# Fitting a nanobody to a helical face of a Lagenidium elicitin

The site on this elicitin from Lagenidium giganteum posed a mixed chemical problem. Its largely helical surface placed aromatic and aliphatic side chains, which favor burial, beside arginines and lysines, which are costly to bury without polar partners.

Target sequence: MKLSVVTFAAIGLMASGIHAWSEEPCVFFERNKITRALTKLWGNSDVVACSNDSGYDITTASAGPTDEQLRNMCELDACKRVIKFIVSKDLPDCVFTTPSGVAKNMKGEAADFGPTCDALK

Starting nanobody (VHH): QVQLVESGGGLVQPGGSLRLSCVDSRSNSKYVIHNWYRQAPGKERELVAALYFEGYPEYADSVKGRFTISRDNAKNTVYLQMRDLKPEDTAVYYCNLFYFNDDDDTPWGQGTQVTVSS

In silico complex, binder last:
């Protein structure tokens, strides 16, 4: 079942900024840059608070948040600060695969958070 | 401020080996990323190897299987072991560090020249 492909296409058409984020895998220097930028989130109290209070553990999740988890994240200042930090790093536009095998465009996910939250109001 | 000194470069024949060294003066940090870059004449500096926090290494495709990055904590030294060297590996090699508590990589040093020629 390939639900993730359909979901991404639909989201891309509805986004207010209308960016088609890259689906290409990150190359080595891009993965290095992402890893270095996200180092500050290691043990970060906002990451812990966001994970606990939303019910979505950003660090261990094997999938995206449920609709309820996402709504919770949209209302939590800790989650907003984490997203703002990630956006500020100006990450490469590429698909980063975590050690757990989760593949996501970190730049796109962070940039789309605000518009996604606005669409849920 | 951290100062890094690269050494171990030289002239070597194709198929040869060299071990580069980079002395890391910040011995009490356990959260540091070590990087090796290289720059050939007229080209942009490129990342060739990284050693992440938990000792996890990563390599550029062009050197994977031939280069090994490692750390000797007792000597505060990071190594780049290069085997099966090829003419396209000719470059000035640089190390730098990214510390968990700092926002910036260390400044570039002078580097160490590696020349692979018959």
């Amino acid at each position: 079942m390939k639900l993730s492909v359909v979901t991404f296409a639909a989201i891309g058409l509805m986004a207010s900024g209308i960016h088609a984020w890259s689906e290409e895998p990150c190359v080595f220097f891009e993965r290095n840059k992402i890893t270095r930028a996200l180092t500050k989130l290691w043990g970060n109290s906002d990451v812990v608070a966001c994970s606990n209070d939303s019910g979505y553990d950003i660090t261990t999740a094997s999938a995206g948040p449920t609709d309820e988890q996402l709504r919770n994240m949209c209302e939590l200042d800790a989650c907003k600060r984490v997203i703002k930090f990630i956006v500020s790093k100006d990450l490469p536009d590429c698909v980063f695969t975590t050690p757990s095998g989760v593949a996501k465009n970190m730049k796109g996910e962070a940039a789309d958070f605000g518009p996604t939250c606005d669409a849920l109001k | 401020q951290v100062q890094l000194v690269e050494s171990g470069g030289g002239l070597v024949q194709p198929g040869g080996s060299l071990r580069l060294s980079c002395v890391d003066s910040r011995s009490n940090s356990k959260y540091v990323i070590h990087n090796w870059y290289r720059q050939a004449p007229g080209k942009e500096r490129e990342l060739v190897a990284a050693l992440y926090f938990e000792g996890y290494p990563e390599y550029a495709d062009s050197v994977k299987g031939r280069f090994t990055i490692s750390r000797d904590n007792a000597k505060n030294t990071v190594y780049l072991q290069m085997r099966d060297l090829k003419p396209e590996d000719t470059a000035v090699y640089y190390c730098n560090l990214f510390y968990f508590n700092d926002d910036d990589d260390t400044p570039w040093g002078q580097g160490t020249q590696v020349t692979v020629s018959s």

Nothing was measured at the bench, so all structures and effects on binding here are a model's predictions. Numbering is sequential along each chain and follows no antibody scheme.

In the starting design, the first baseline, binder L47, A50, E58 and A60 surrounded target F28, and binder N35 and Y52 hydrogen-bonded to target N32. Binder I33 and F98 lay against target R36, while binder F53 and F100 covered target T39. Salt bridges joined binder E58 to target R31 and binder D105 to target R36. All mutations below were in the binder.

## Round 1

F53->L + E58->D + N101->R strengthened the modelled interaction and became the baseline. In CDR2, leucine kept the contact with target T39 and added W42, while the shorter aspartate still met target F28 and paired with R31. The new CDR3 arginine found no stable partner. A better fit for leucine was plausible, although no mutation was tested alone.

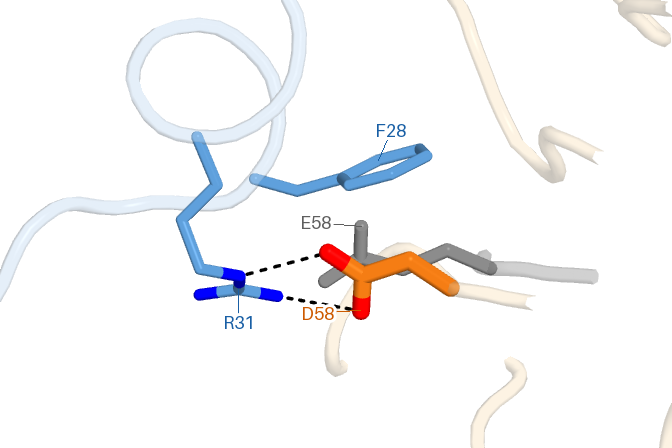
E58->D beside target F28 and R31, with the old side chain gray, the new one orange and target residues blue. Here and below, any dashes link polar atoms that lie close in one sampled model; the description keeps to bonds found in a majority of the models.

## Round 2

Y56->V + R101->W was predicted to be tolerated, with no real gain, so the baseline stayed. Valine gave up the tyrosine's contact with target loop residue P99. Tryptophan only grazed target K40, but binder D102 gained a backbone hydrogen bond to that lysine, perhaps offsetting the loss.

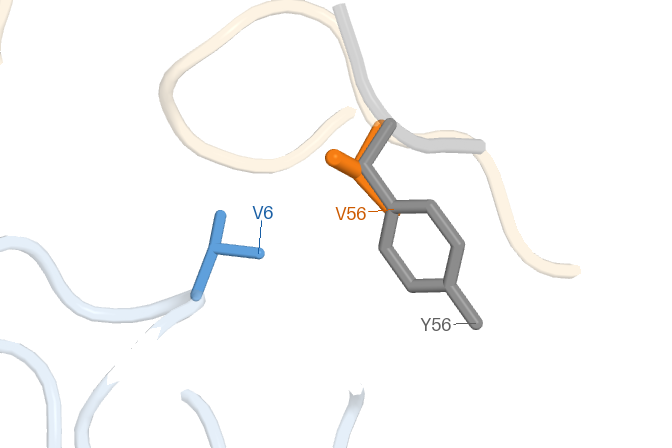
Y56->V with target V6, the old binder overlaid on the new pose.

## Round 3

Y56->F + F98->W + D103->R underperformed in silico and was dropped. Phenylalanine retained target P99, and tryptophan touched target N32 as well as R36. However, reversing the charge at binder 103 removed a salt bridge to target K40. Binder I33 also lost target R36, and binder L53 lost target T39. Charge repulsion or crowding could have contributed.

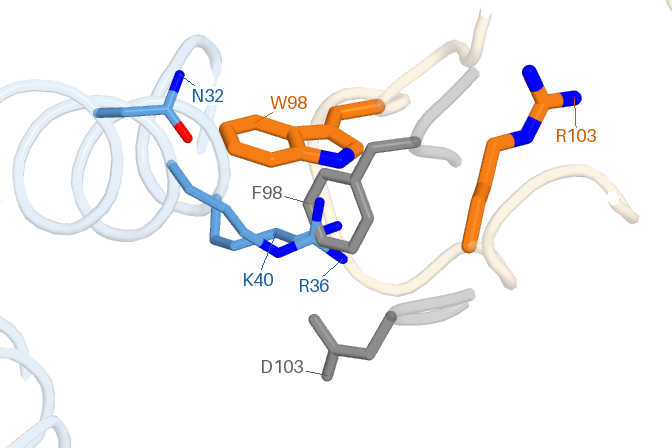
F98->W + D103->R near target N32, R36 and K40.

## Round 4

With Y52->F + L53->Q, the modelled interaction got weaker, and neither mutation was kept. Removing the hydroxyl cost the hydrogen bond to target N32, though the ring now met target T35, T39 and W42. Glutamine kept target W42 but lost T39, and binder A50 left target F28. A polar amide may have suited this patch less than leucine did.

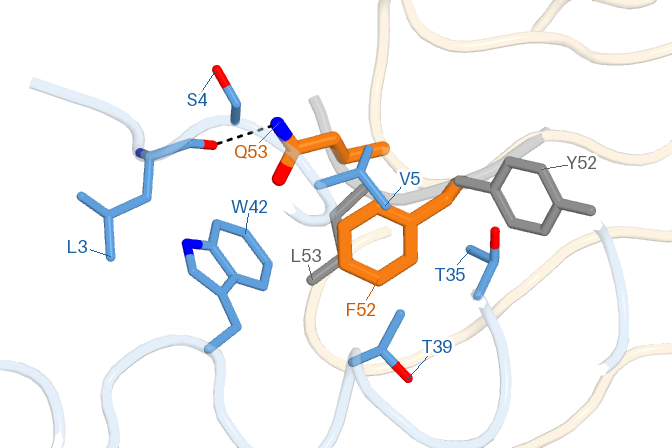
Y52->F + L53->Q near target T35, T39 and W42, with the old binder superimposed on the new pose.

## Round 5

Y52->F + Y99->S + F100->T outperformed the baseline in silico and replaced it. The pose shifted, and binder F52 settled against target T35, L38 and P99. In CDR3, threonine met target T39 and K40, while position 99 still had no lasting contact.

Binder Y31 gained target G43, binder I33 gained target T35, and framework Y37 hydrogen-bonded to target R36. Binder A50 and L53 lost target F28 and T39, respectively. Since Y52->F also appeared in round 4, the accompanying mutations evidently mattered.

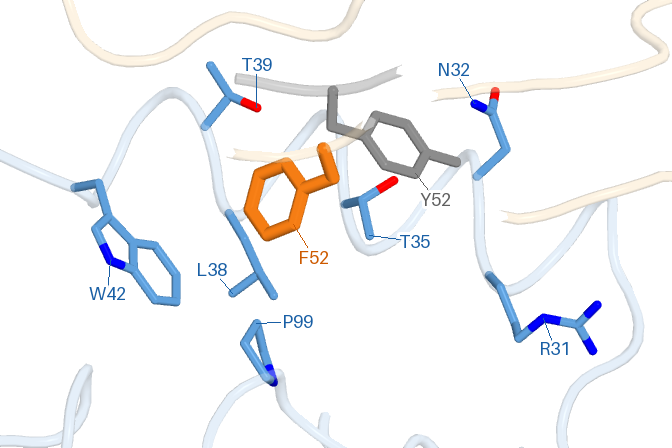
Y52->F among target residues including N32, T35, L38 and P99.

## Round 6

L53->Y + Y56->L + D105->T was predicted to be severely damaging and was discarded. Previously, binder L53 had brushed target W42 and P99, binder Y56 had rested on that proline, and binder D105 had paired with target R36. The variant could not be placed reliably, so there were no new contacts to explain the decline.

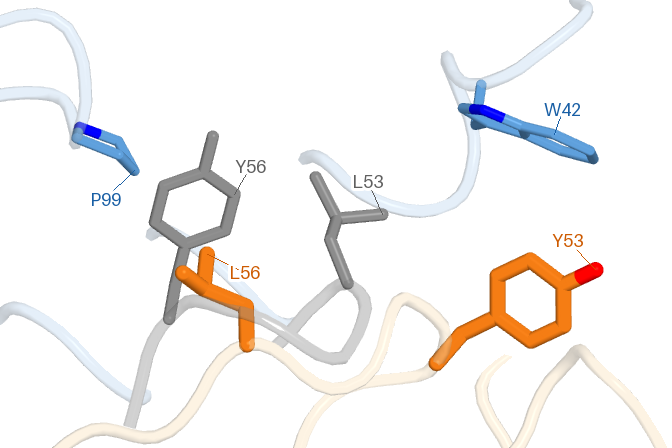
L53->Y + Y56->L with target W42 and P99.

## Round 7

I33->L + F98->V was predicted to be advantageous and was carried forward. The CDR1 leucine kept target T35 and R36, and the CDR3 valine kept target R36 and T39. Nearby, binder N35 regained its hydrogen bond to target N32, and binder S99 made a backbone hydrogen bond to target K40. Binder Y31 and T100 lost their packing against target G43 and T39, respectively. Reshaping these nonpolar side chains may have let the polar groups align better.

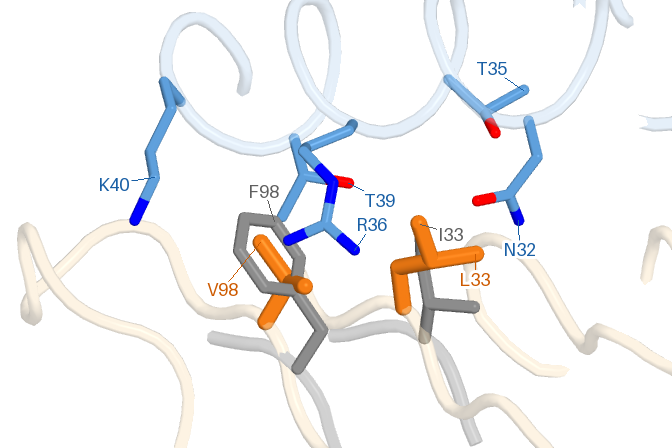
I33->L + F98->V facing target N32, T35, R36, T39 and K40.

## Round 8

V32->P + T100->V left the modelled interaction about the same, and the baseline stood. Where binder V32 had only skimmed target T39, proline rested against both T39 and W42. Valine at 100, similar in shape to threonine, preserved the contact with target W42. The extra packing brought no evident benefit.

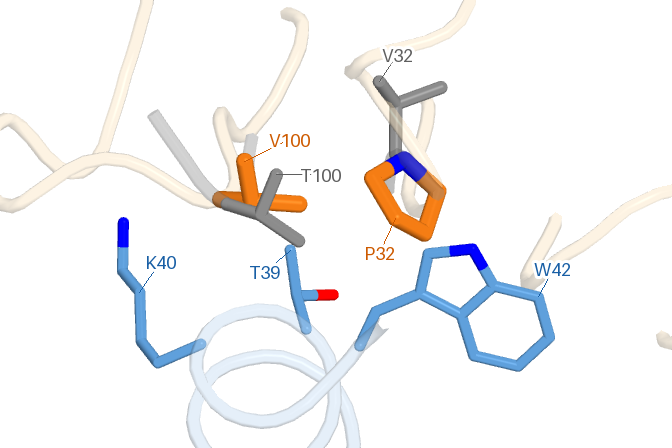
V32->P + T100->V beside target T39, K40 and W42.

## Round 9

L33->S + D58->N + V98->E underperformed by a wide margin in silico and was rejected. Serine lost target T35 and R36, and asparagine reduced the salt bridge with target R31 to a hydrogen bond. Glutamate paired with target R36 but surrendered valine's packing. In the shifted pose, binder F52 traded target L38 and P99 for R36, and binder N35 lost target N32. The new ion pair apparently could not repay these losses.

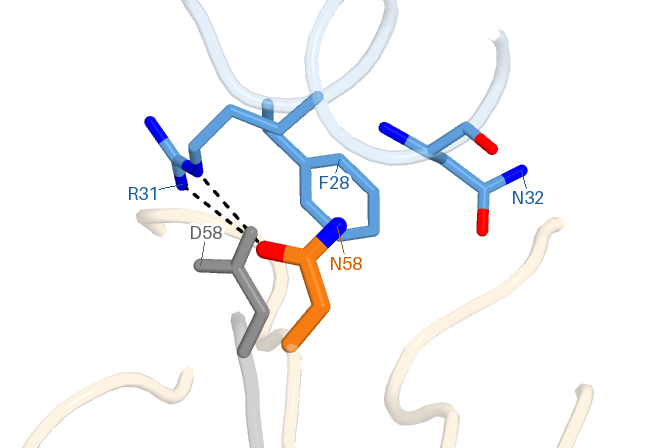
D58->N near target F28, R31 and N32.

## Round 10

N35->E + D105->W performed about level with the baseline in silico and was not adopted. Tryptophan abandoned the salt bridge to target R36, while the CDR1 glutamate formed one and kept the hydrogen bond to target N32. This suggested that the arginine could accept its countercharge from either loop. Binder V32 also gained target W42, and binder Y56 hydrogen-bonded to the backbone of target P99.

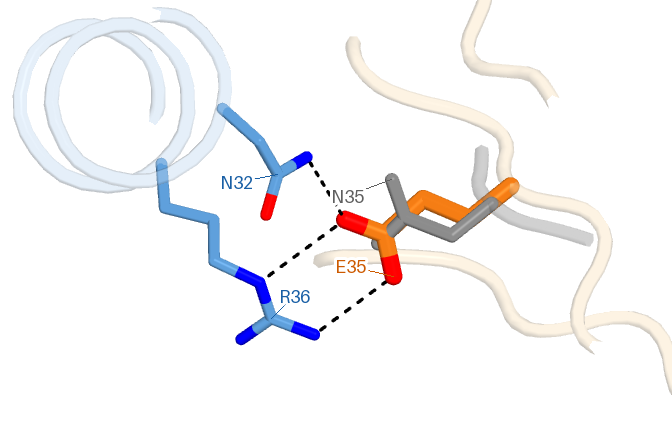
N35->E alongside target N32 and R36.

## Round 11

The modelled interaction got stronger with V32->L + T106->D, which became the baseline. The longer leucine reached target W42, whereas valine had merely grazed T39. Aspartate turned an unengaged CDR3 position into a salt-bridge partner for target R36 and K40. Binder N96 also hydrogen-bonded to target R36, and binder D102 met target F85 and paired with K89. Both nonpolar reach and charge matching could have helped.

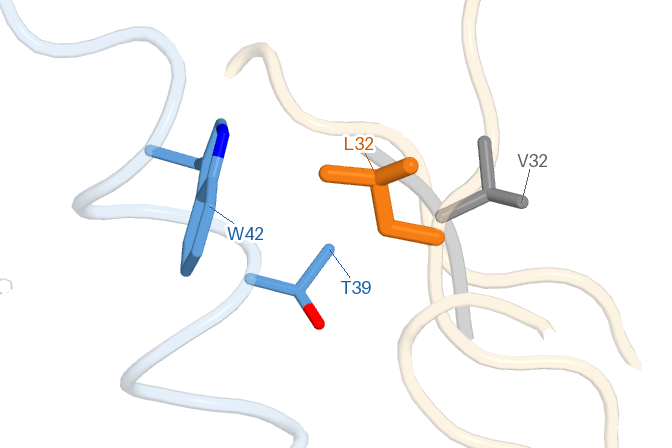
V32->L next to target T39 and W42.

## Round 12

D58->L + S99->D made the modelled interaction far weaker and was dropped. Leucine removed the acid that had paired with target R31, and aspartate added charge where binder S99 had made a backbone hydrogen bond to target K40. No trustworthy pose emerged, so the cause remained uncertain.

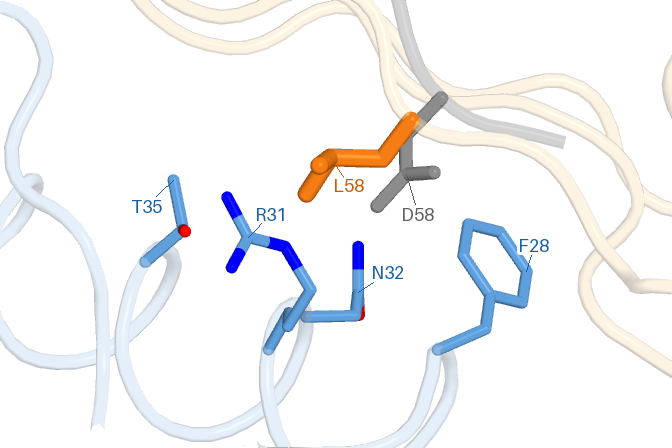
D58->L with target F28, R31, N32 and T35.

## Round 13

L33->M + F52->P + Y56->F was predicted to be damaging, leaving the baseline unchanged. Methionine retained target T35 and R36 and added T39. Proline, however, lost target L38 and P99 and scarcely reached T35, while binder F56 also left target P99. The loss of CDR2 packing seemed the likeliest cost, perhaps compounded by proline's backbone constraint.

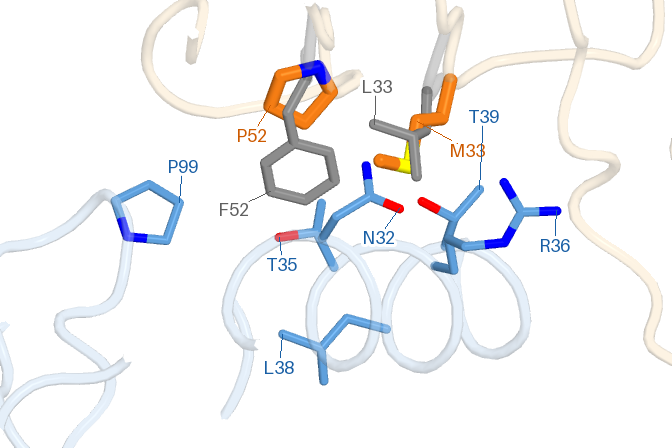
L33->M + F52->P near target T35, R36, L38, T39 and P99.

## Round 14

L32->Y + N35->Y greatly underperformed in silico and was set aside. Binder position 32 lost target W42, although binder Y31 picked it up. Tyrosine at 35 lay against target N32 and hydrogen-bonded to its backbone. The large rings may have fitted CDR1 poorly, but the contacts did not explain so steep a fall.

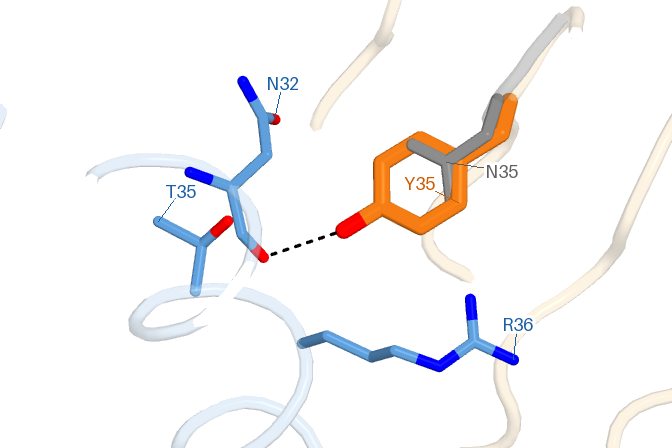
N35->Y beside target N32, T35 and R36.

## Round 15

After L33->S + F52->L + Y59->I, the modelled interaction was much weaker, so the baseline held. Serine exchanged packing against target T35 and R36 for a hydrogen bond to T39. Leucine at 52 kept target T35 but missed L38 and P99. Binder position 59 stayed marginal to target F28, and binder L53 gained target T39. As in round 9, lost nonpolar coverage was a plausible cause.

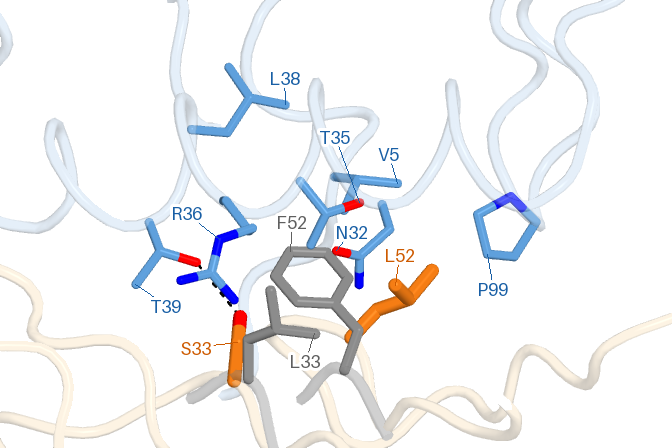
L33->S + F52->L among target T35, R36, L38, T39 and P99.

## Round 16

L53->V + D58->N + Y59->F was predicted to be strongly damaging and was not kept. The shorter valine lost target W42, and asparagine again offered target R31 a hydrogen bond without a countercharge. Binder position 59 still only brushed target F28. Binder F52 moved from target L38 and P99 to W42, and binder Y56 lost the proline too, suggesting wider disruption of CDR2.

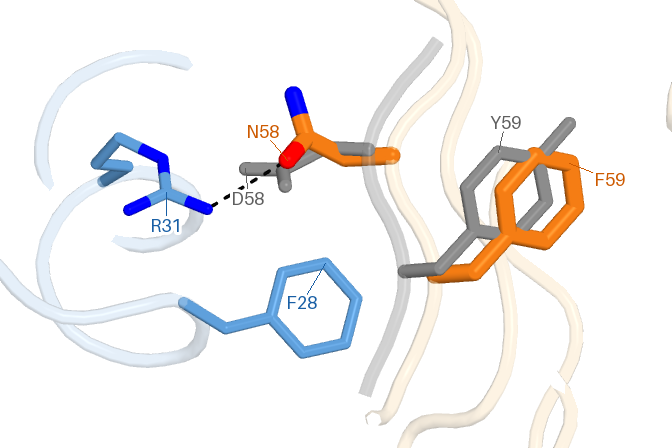
D58->N + Y59->F near target F28 and R31.

## Round 17

H34->P + T100->V weakened the modelled interaction sharply and was discarded. Neither residue at 34 contacted the target steadily, yet binder L32 lost target W42 and binder L33 lost target T35 and R36. Valine firmed up threonine's glancing contacts with target T39 and W42. Because T100->V had been tolerated in round 8, albeit in another background, distortion of CDR1 by proline was the likelier explanation.

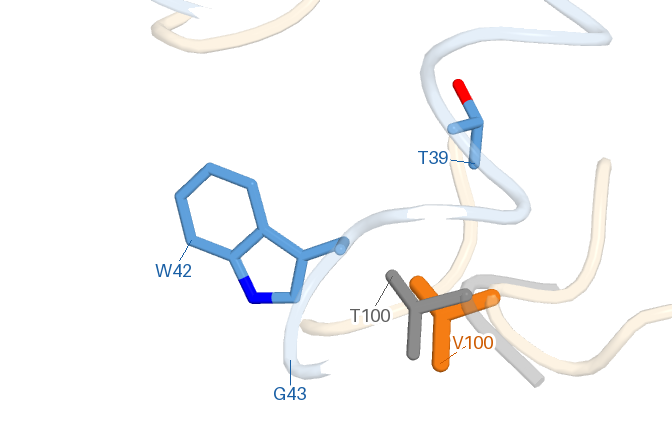
T100->V with target T39, W42 and G43.

## Round 18

Y56->L + D58->T + N96->L underperformed heavily in silico and was rejected. Leucine at 56 lost target P99, threonine kept target F28 but lost the R31 salt bridge, and leucine at 96 could not hydrogen-bond to target R36. Binder V98 also left that arginine, and binder D102 left target F85 and K89. Stripping polar partners from the basic residues probably contributed.

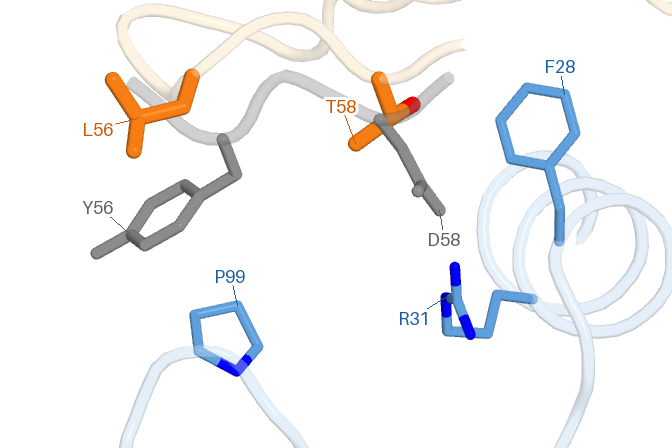
Y56->L + D58->T beside target F28, R31 and P99.

## The resulting design and what the target favored

The best design came from round 11 and far outperformed the start in silico. It combined the mutations of rounds 1, 5, 7 and 11, and its interface was predicted with confidence.

Final sequence: QVQLVESGGGLVQPGGSLRLSCVDSRSNSKYLLHNWYRQAPGKERELVAALFLEGYPDYADSVKGRFTISRDNAKNTVYLQMRDLKPEDTAVYYCNLVSTRDDDDDPWGQGTQVTVSS

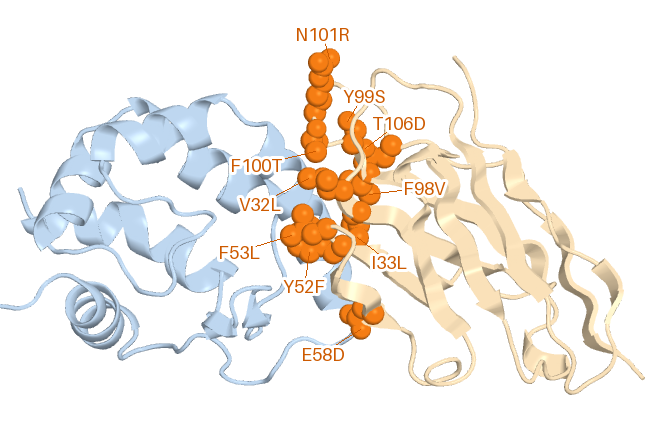
The whole final complex, with the target pale blue, the binder pale orange and side chains differing from the start as orange spheres.

The predictions favored aliphatic side chains along the helical face: binder L32 and L53 against target W42, binder L33 against target T35 and R36, and binder V98 against target R36 and T39. Aromatic binder F52 covered target T35, L38 and P99. Binder Y56 shared that proline, though its contact was dispensable in round 2.

Around this packing, they favored acids facing the basic residues: binder D58 for target R31, binder D106 for target R36 and K40, and binder D102 for target K89. Hydrogen bonds completed the interface, linking binder N35 to target N32, binder Y37 and N96 to target R36, and the CDR3 backbone at 99 and 101 to target K40.

The predictions disfavored designs that neutralized binder position 58, put serine at 33, removed the ring at 52, placed tyrosines at 32 and 35 together, or introduced proline at 34. Each of these changes came with other mutations, so their individual costs remained inferences.